Shaping a minibinder against a DUF1456 family protein

The target was a DUF1456 family protein from Lentisphaera, possibly a single domain of it: MTHNDVLRRLRFTLNINNEAIIELCEKGGRTVSEQVLDQYLKREDDEDYVECSAKDCEAFLDGVILWKRGPRDGDAPKKKLKFDNNMILRKLRIAFELRDTDMLKVLDLADMPISKSELSAFFRNEKHRNYMEVQSQLLRRFMVGLDKYLRQ

The starting binder had 72 residues: RRRRSREEEEEEAETLAMDILLYLQLLGDEDGAKLAEKYANSPEMKEIARLYEEDGMSFNAAVKMFLEIFSQ

Predicted complex (target, then binder):
């Protein structure tokens, strides 16, 4: 699952327009022009497609967190943690205030039920023996389920 | 009231503490973020996590309670 897919899926799920996406990226510390955003929203087989950077995707997710959980404007956050699928999942959890039971329900709605132990493994420290990497397929299914969950 | 296993309490506390850490970093509160890392396994963090997971405490209320307990 690409960073472009994260943007496209959340654009649909949040029912937001390009102006709102640009504003959320700015909240998260990155300026994304309307032209660049249009390129990010293209399908991968489009001539105008541009791969969305990790920094722009993270800024977008941070903007969503700040929009949903707090009113901080304009500051670029200092990040020392990897921006991988585990971090994407965590930021979605924070943004939408998903408790463990909500997270399990989201995956159940996407026909990919997991145990609480499997879920917690995604949020362990990377060096922990029980740490599990979030695979692209799981993240994709989570976002399908999240869309269903939020439309209830 | 349902009883959680010891492992569940620890996992929920560590998970929420890291969420609070990330959130406080986003707000620019590095001192608060360091406290979240330091006290992730504390009895107080376990109780905050219980209130969040079981009693419907909001995330922002959990952050506020965390800071009230550990920021002095």
């Amino acid at each position: 699952m690409t960073h472009n897919d994260v943007l496209r899926r959340l654009r649909f799920t949040l029912n937001i327009n390009n102006e709102a996406i640009i504003e959320l990226c700015e909240k998260g510390g990155r300026t994304v022009s309307e032209q660049v955003l249009d390129q990010y929203l293209k399908r991968e087989d489009d001539e105008d497609y541009v791969e969305c950077s990790a920094k722009d995707c993270e800024a977008f997710l941070d903007g969503v967190i700040l929009w949903k959980r707090g009113p901080r404007d304009g500051d670029a956050p200092k990040k020392k943690l990897k921006f991988d699928n585990n971090m994407i999942l965590r930021k979605l959890r924070i943004a939408f205030e998903l408790r463990d039971t909500d997270m399990l329900k989201v995956l159940d709605l996407a026909d990919m039920p997991i145990s609480k132990s499997e879920l917690s493994a995604f949020f362990r420290n990377e060096k922990h023996r029980n740490y599990m990497e979030v695979q692209s397929q799981l993240l994709r299914r989570f976002m399908v389920g999240l869309d269903k969950y939020l439309r209830q | 009231r349902r009883r959680r296993s010891r492992e569940e309490e620890e996992e929920e506390a560590e998970t929420l503490a890291m969420d609070i850490l990330l959130y406080l970093q986003l707000l620019g509160d590095e001192d608060g973020a360091k406290l979240a890392e330091k006290y992730a396994n504390s009895p107080e963090m376990k109780e905050i996590a219980r209130l969040y997971e079981e009693d419907g405490m909001s995330f922002n209320a959990a952050v506020k309670m965390f800071l009230e307990i550990f920021s002095q």

The binder's first helix lay across a partly hydrophobic target surface formed by Ile65, Leu66, Met87 and Ile94, bordered by basic residues including Arg69, Arg90, Arg93 and Arg124. Its third and fourth helices met the target's Glu97 to Asp100 stretch. Every structure and binding outcome described here was computed, not measured. Each variant was made from, and compared with, the best design so far, called the parent.

1. The first variant combined E53N and N60P. Binder Glu53 lay against target Arg99 and Asp100, and Asn60 hydrogen-bonded to the backbone of target Arg69. The pair was predicted to weaken binding, and no reliable docking emerged. Proline cannot donate a hydrogen bond and may have disturbed the fourth helix, but either change could have been responsible.

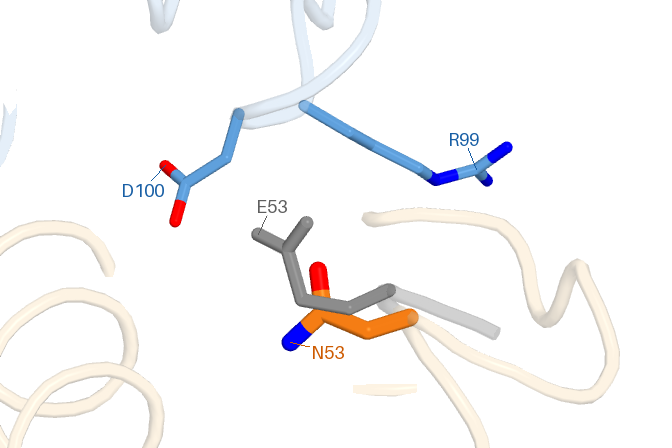
E53N beside target Arg99 and Asp100, with the old side chain gray, the new one orange and target residues blue. The close-ups each come from a single predicted structure, whose polar contacts are dashed; a bond that most other predictions lack is treated as absent in the text.

2. L26K replaced a first-helix leucine that rested on target Asp62, Ile65, Leu66 and Pro77. The variant was predicted to bind more weakly, and its placement was uncertain. A long, positively charged side chain probably suited neither the hydrophobic patch nor the target lysines nearby.

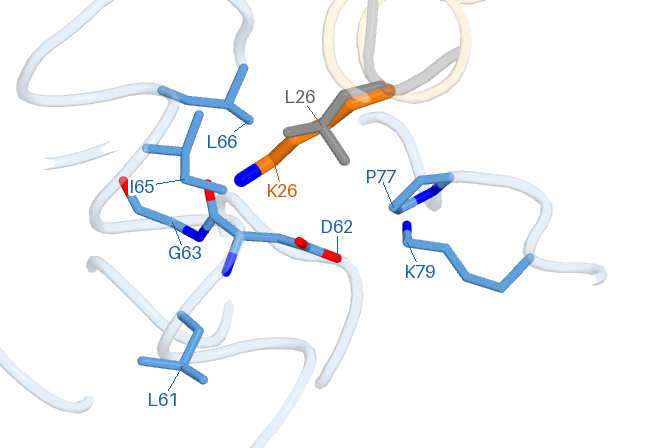
L26K, superimposed on the parent's pose, near target Asp62, Ile65, Leu66 and Pro77.

3. E11D and Q25N each shortened a first-helix side chain. Glu11 had hydrogen-bonded to target Ser120, while Gln25 had no stable partner. Together they were predicted to strengthen binding, and this variant became the parent. Asp11 still touched Ser120 and formed a salt bridge with target Arg124, while Asn25 grazed the target loop from Pro77 to Lys79. The bridge was a plausible contributor, though neither change was tested alone.

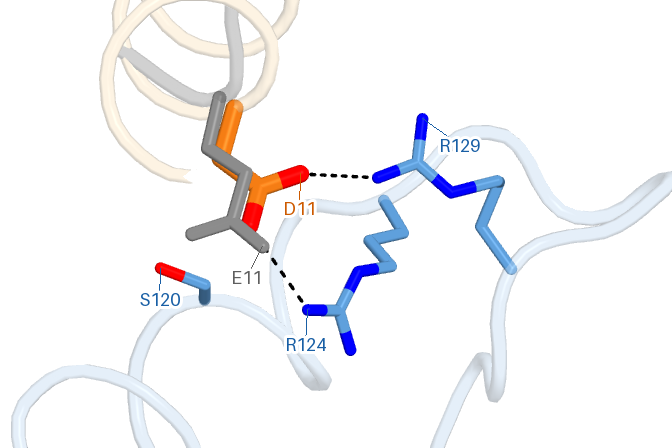
E11D with target Ser120, Arg124 and Arg129.

4. D19P and Y23L altered the middle of the first helix. Asp19 formed salt bridges with target Arg90 and Arg93, and Tyr23 leaned on target Ile65 and Arg69, bonding to the latter's backbone. Predicted binding was far weaker, with no dependable pose. Lost charge pairing, a proline within the helix and the missing tyrosine hydroxyl could all have contributed.

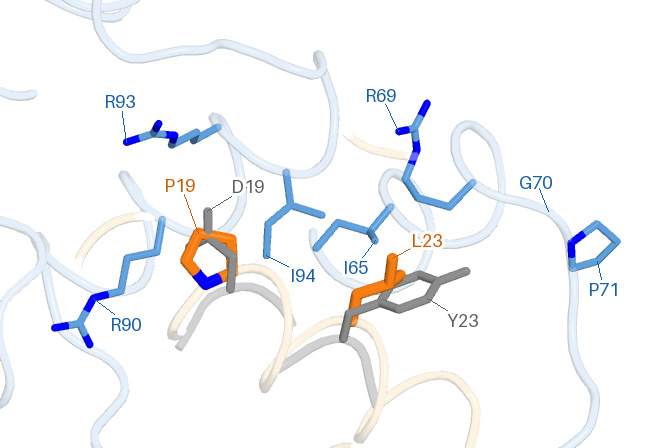
Y23L and D19P near target Ile65, Arg69, Arg90, Arg93 and Ile94.

5. N25H put a ring where the binder's asparagine had brushed target Pro77, Lys78 and Lys79. Predicted binding was essentially unchanged, so Asn25 stayed. His25 lay against Lys79 and hydrogen-bonded to its backbone, but a bond to an exposed loop may offer little over one to water.

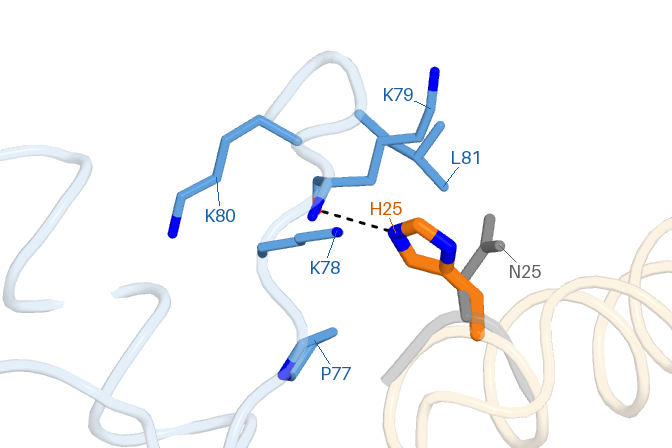
N25H beside the target loop from Pro77 to Leu81.

6. Y23S was paired with E53H. Binder Tyr23 contacted target Ile65 and Arg69, while Glu53 in this parent also formed a salt bridge with target Arg93. The variant was predicted to bind more weakly and could not be placed reliably. Serine lacks tyrosine's reach and histidine lacks glutamate's charge, so both were suspects.

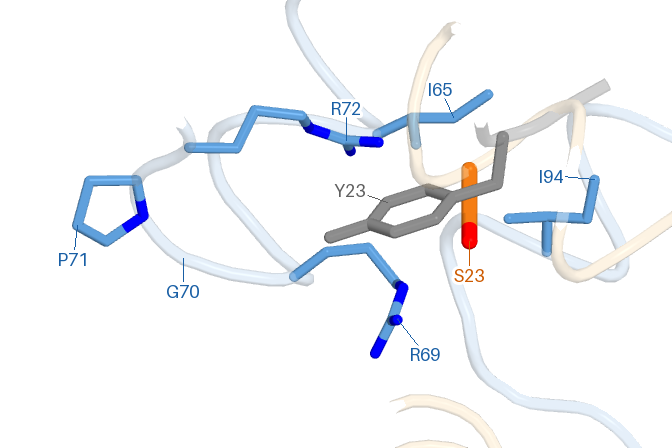
Y23S near target Ile65, Arg69, Gly70 and Pro71.

7. Y52Q exchanged a third-helix tyrosine that lay against target Glu97 and Arg99 and bonded to Arg99 through its own backbone. This was predicted to weaken binding greatly, leaving the complex ill-defined. Flexible glutamine presumably could not reproduce the fit of the broad, rigid tyrosine.

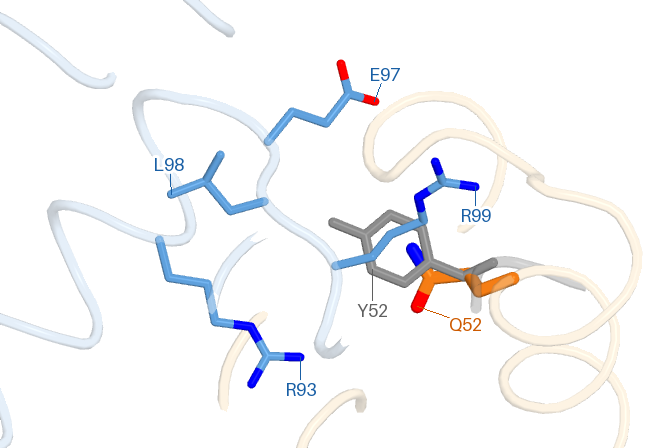
Y52Q with target Arg93, Glu97, Leu98 and Arg99.

8. M18G removed a first-helix side chain that only skimmed target Arg90. The variant was predicted to bind far more tightly and became the parent. Gly18 remained marginal, but binder Tyr23 gained a hydrogen bond to the backbone of target Gly70, and Asn25 settled against target Lys79 and bonded to its backbone. Although glycine usually destabilizes helices, losing bulk here may have let the helix seat better.

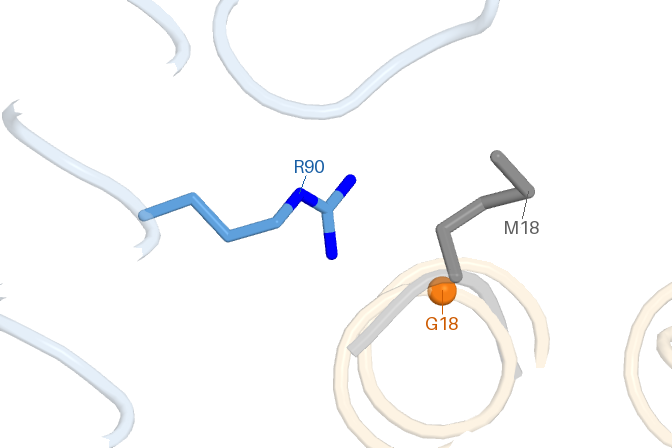
M18G beside target Arg90.

9. E53Y replaced the third-helix glutamate that paired with target Arg93 and bonded to the backbone of target Asp100, despite that residue's like charge. Binding was predicted to be much weaker. Tyr53 still touched Arg99 and Asp100 but made neither polar interaction, and a bridge from binder Glu14 to target Arg124 did not compensate. The carboxylate's bonds apparently outweighed any repulsion.

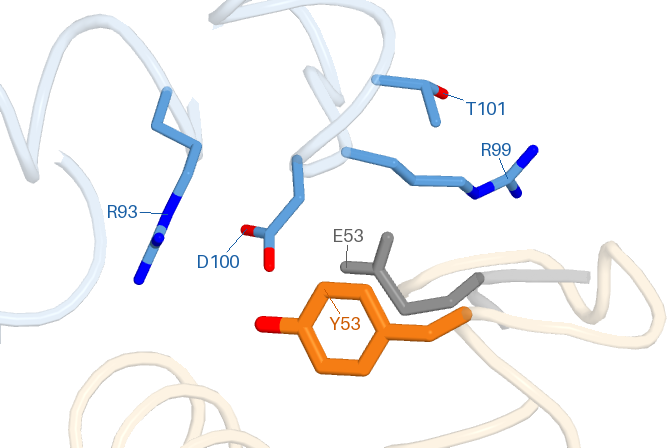
E53Y among target Arg93, Arg99, Asp100 and Thr101.

10. D11E and G18Q lengthened the binder's aspartate, which paired with target Arg124, and added a side chain to the glycine near target Arg90. The variant was predicted to bind far more weakly, with no trustworthy arrangement. Renewed bulk at position 18 would fit the result of variant 8, although the return to Glu11 may also have mattered.

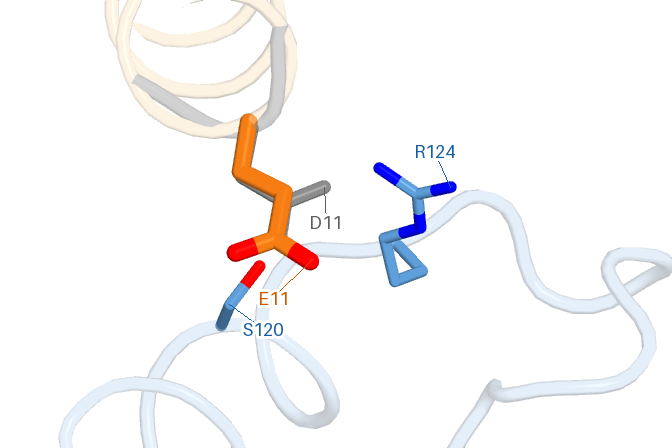
D11E with target Ser120 and Arg124.

11. L26N placed a polar group where the binder's leucine now touched target Asp62, Ile65, Leu66 and Lys78. It was predicted to bind about as well, and the parent was retained. Asn26 left Ile65 and Leu66 but hydrogen-bonded to Lys78 and the Asp62 backbone. Unlike lysine, this compact, neutral residue seemed able to trade hydrophobic contact for polar bonds.

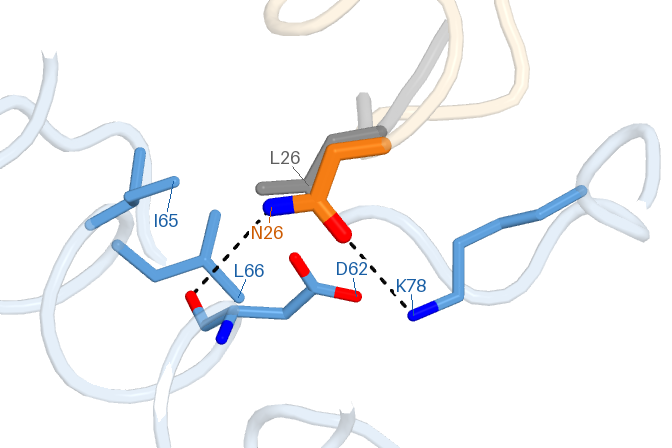
L26N among target Asp62, Ile65, Leu66 and Lys78.

12. N60S shortened the fourth-helix residue that bonded to the backbone of target Arg69. The change was predicted to weaken binding sharply. Ser60 lost that bond and merely grazed target Glu97, and binder Tyr23 lost its bond to target Gly70. Serine was probably too short to hold this part of the target in place.

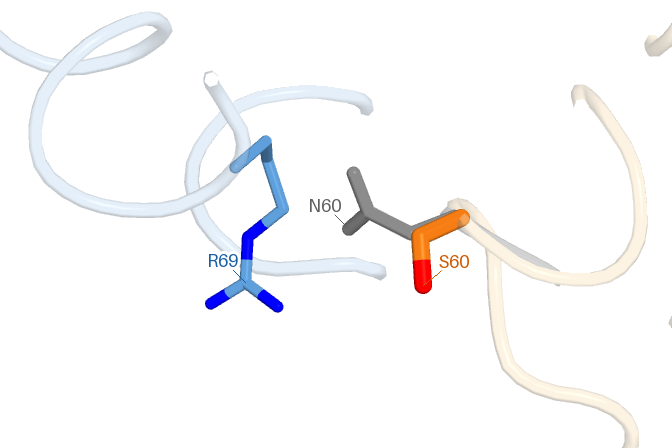
N60S near target Arg69.

13. Y52F removed only the hydroxyl from the binder tyrosine beside target Glu97 and Arg99. The variant was predicted to bind more weakly. Phe52 kept the Arg99 contacts, and binder Gly56 added a backbone bond there, but the Glu97 contact and the bond from Tyr23 to target Gly70 disappeared. The ring alone appeared insufficient.

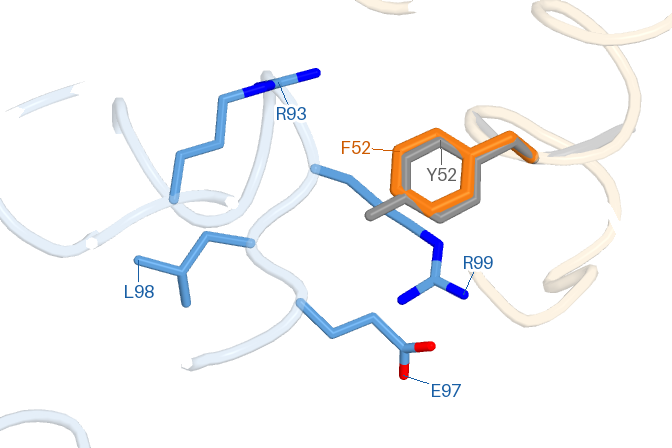
Y52F with target Arg93, Glu97, Leu98 and Arg99.

14. L22V trimmed a first-helix leucine seated on target Met87, Arg90 and Ile94. It was predicted to bind more tightly and was carried forward. Val22 kept those neighbors and also touched target Lys91, while binder Asn25 reached target Leu81. A smaller hydrophobic side chain may have allowed a closer approach.

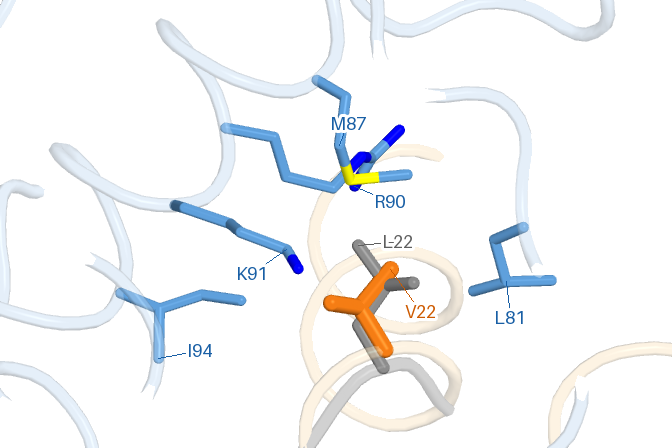
L22V among target Leu81, Met87, Arg90, Lys91 and Ile94.

15. Y52D put an acid in place of the binder ring lying against target Glu97 and Arg99. This was predicted to weaken binding. Asp52 formed a salt bridge with Arg99, and binder Gly56 gained a backbone bond to it. However, the Glu97 contact vanished, binder Glu53 lost its Arg93 bridge and Arg99 contact, and binder Thr15 parted from Arg93. The new charge pair seemed not to repay the disrupted surroundings.

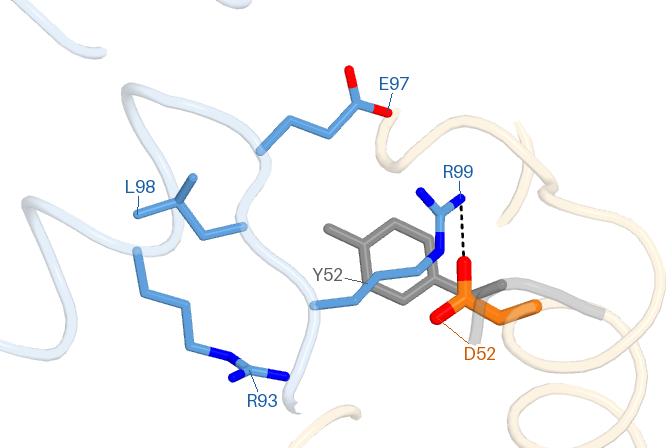
Y52D with target Arg93, Glu97, Leu98 and Arg99.

16. M57L and S71A changed a binder loop residue whose backbone bonded to target Arg99, and a fourth-helix residue without lasting target contact. Predicted binding stayed much the same, and neither was adopted. Leu57 preserved the bond, as expected for a main-chain interaction, and Ala71 likewise had no steady partner.

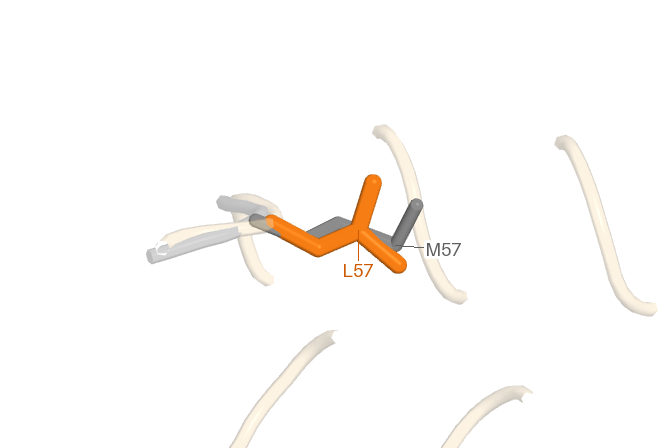
M57L, with no target residue near enough to be drawn.

17. G18K and D19W introduced large side chains at the binder glycine near target Arg90 and the aspartate bridging Arg90 and Arg93. The variant was predicted to bind much more weakly, and its position was unresolved. Crowding, added positive charge and lost salt bridges were all plausible causes.

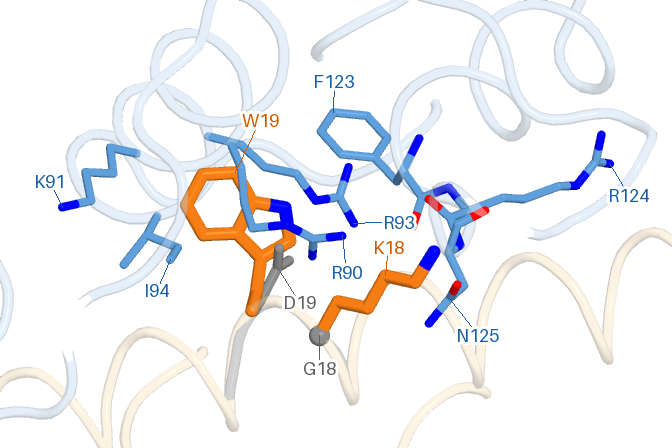
D19W and G18K, superimposed on the parent's pose, near target Arg90, Lys91, Arg93 and Ile94.

The best design was variant 14, carrying E11D, M18G, L22V and Q25N. It had a confidently modelled interface and was predicted to bind far more tightly than the starting binder: RRRRSREEEEDEAETLAGDILVYLNLLGDEDGAKLAEKYANSPEMKEIARLYEEDGMSFNAAVKMFLEIFSQ

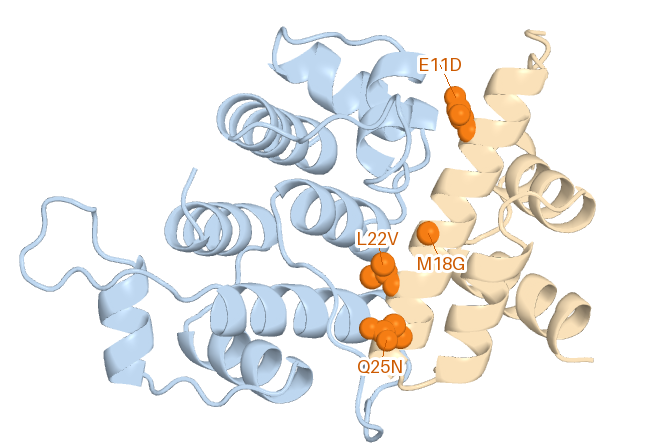
The final complex, with the target pale blue, the binder pale orange and side chains differing from the start as orange spheres.

Against this target, the predictions favored a first helix with little bulk at its center: glycine at binder position 18 and a small hydrophobic valine at 22, over target Met87 and Ile94. They favored acids facing the target's arginines, with Glu53 at Arg93, Asp19 at Arg90 and Arg93, and Asp11 at Arg124, although only Glu53 was changed alone. Tyr52 outperformed each replacement tried beside target Glu97 and Arg99. Asn60 and Tyr23 held the target backbone around Arg69 and Gly70, with the evidence clearer for Asn60.

Binder position 25 accepted asparagine or histidine, 26 leucine or asparagine, and 57 methionine or leucine. The predictions argued against lysine at 26, serine at 60, tyrosine at 53 and, less directly, proline in the contacting helices. A new hydrogen bond or salt bridge did not by itself ensure tighter predicted binding.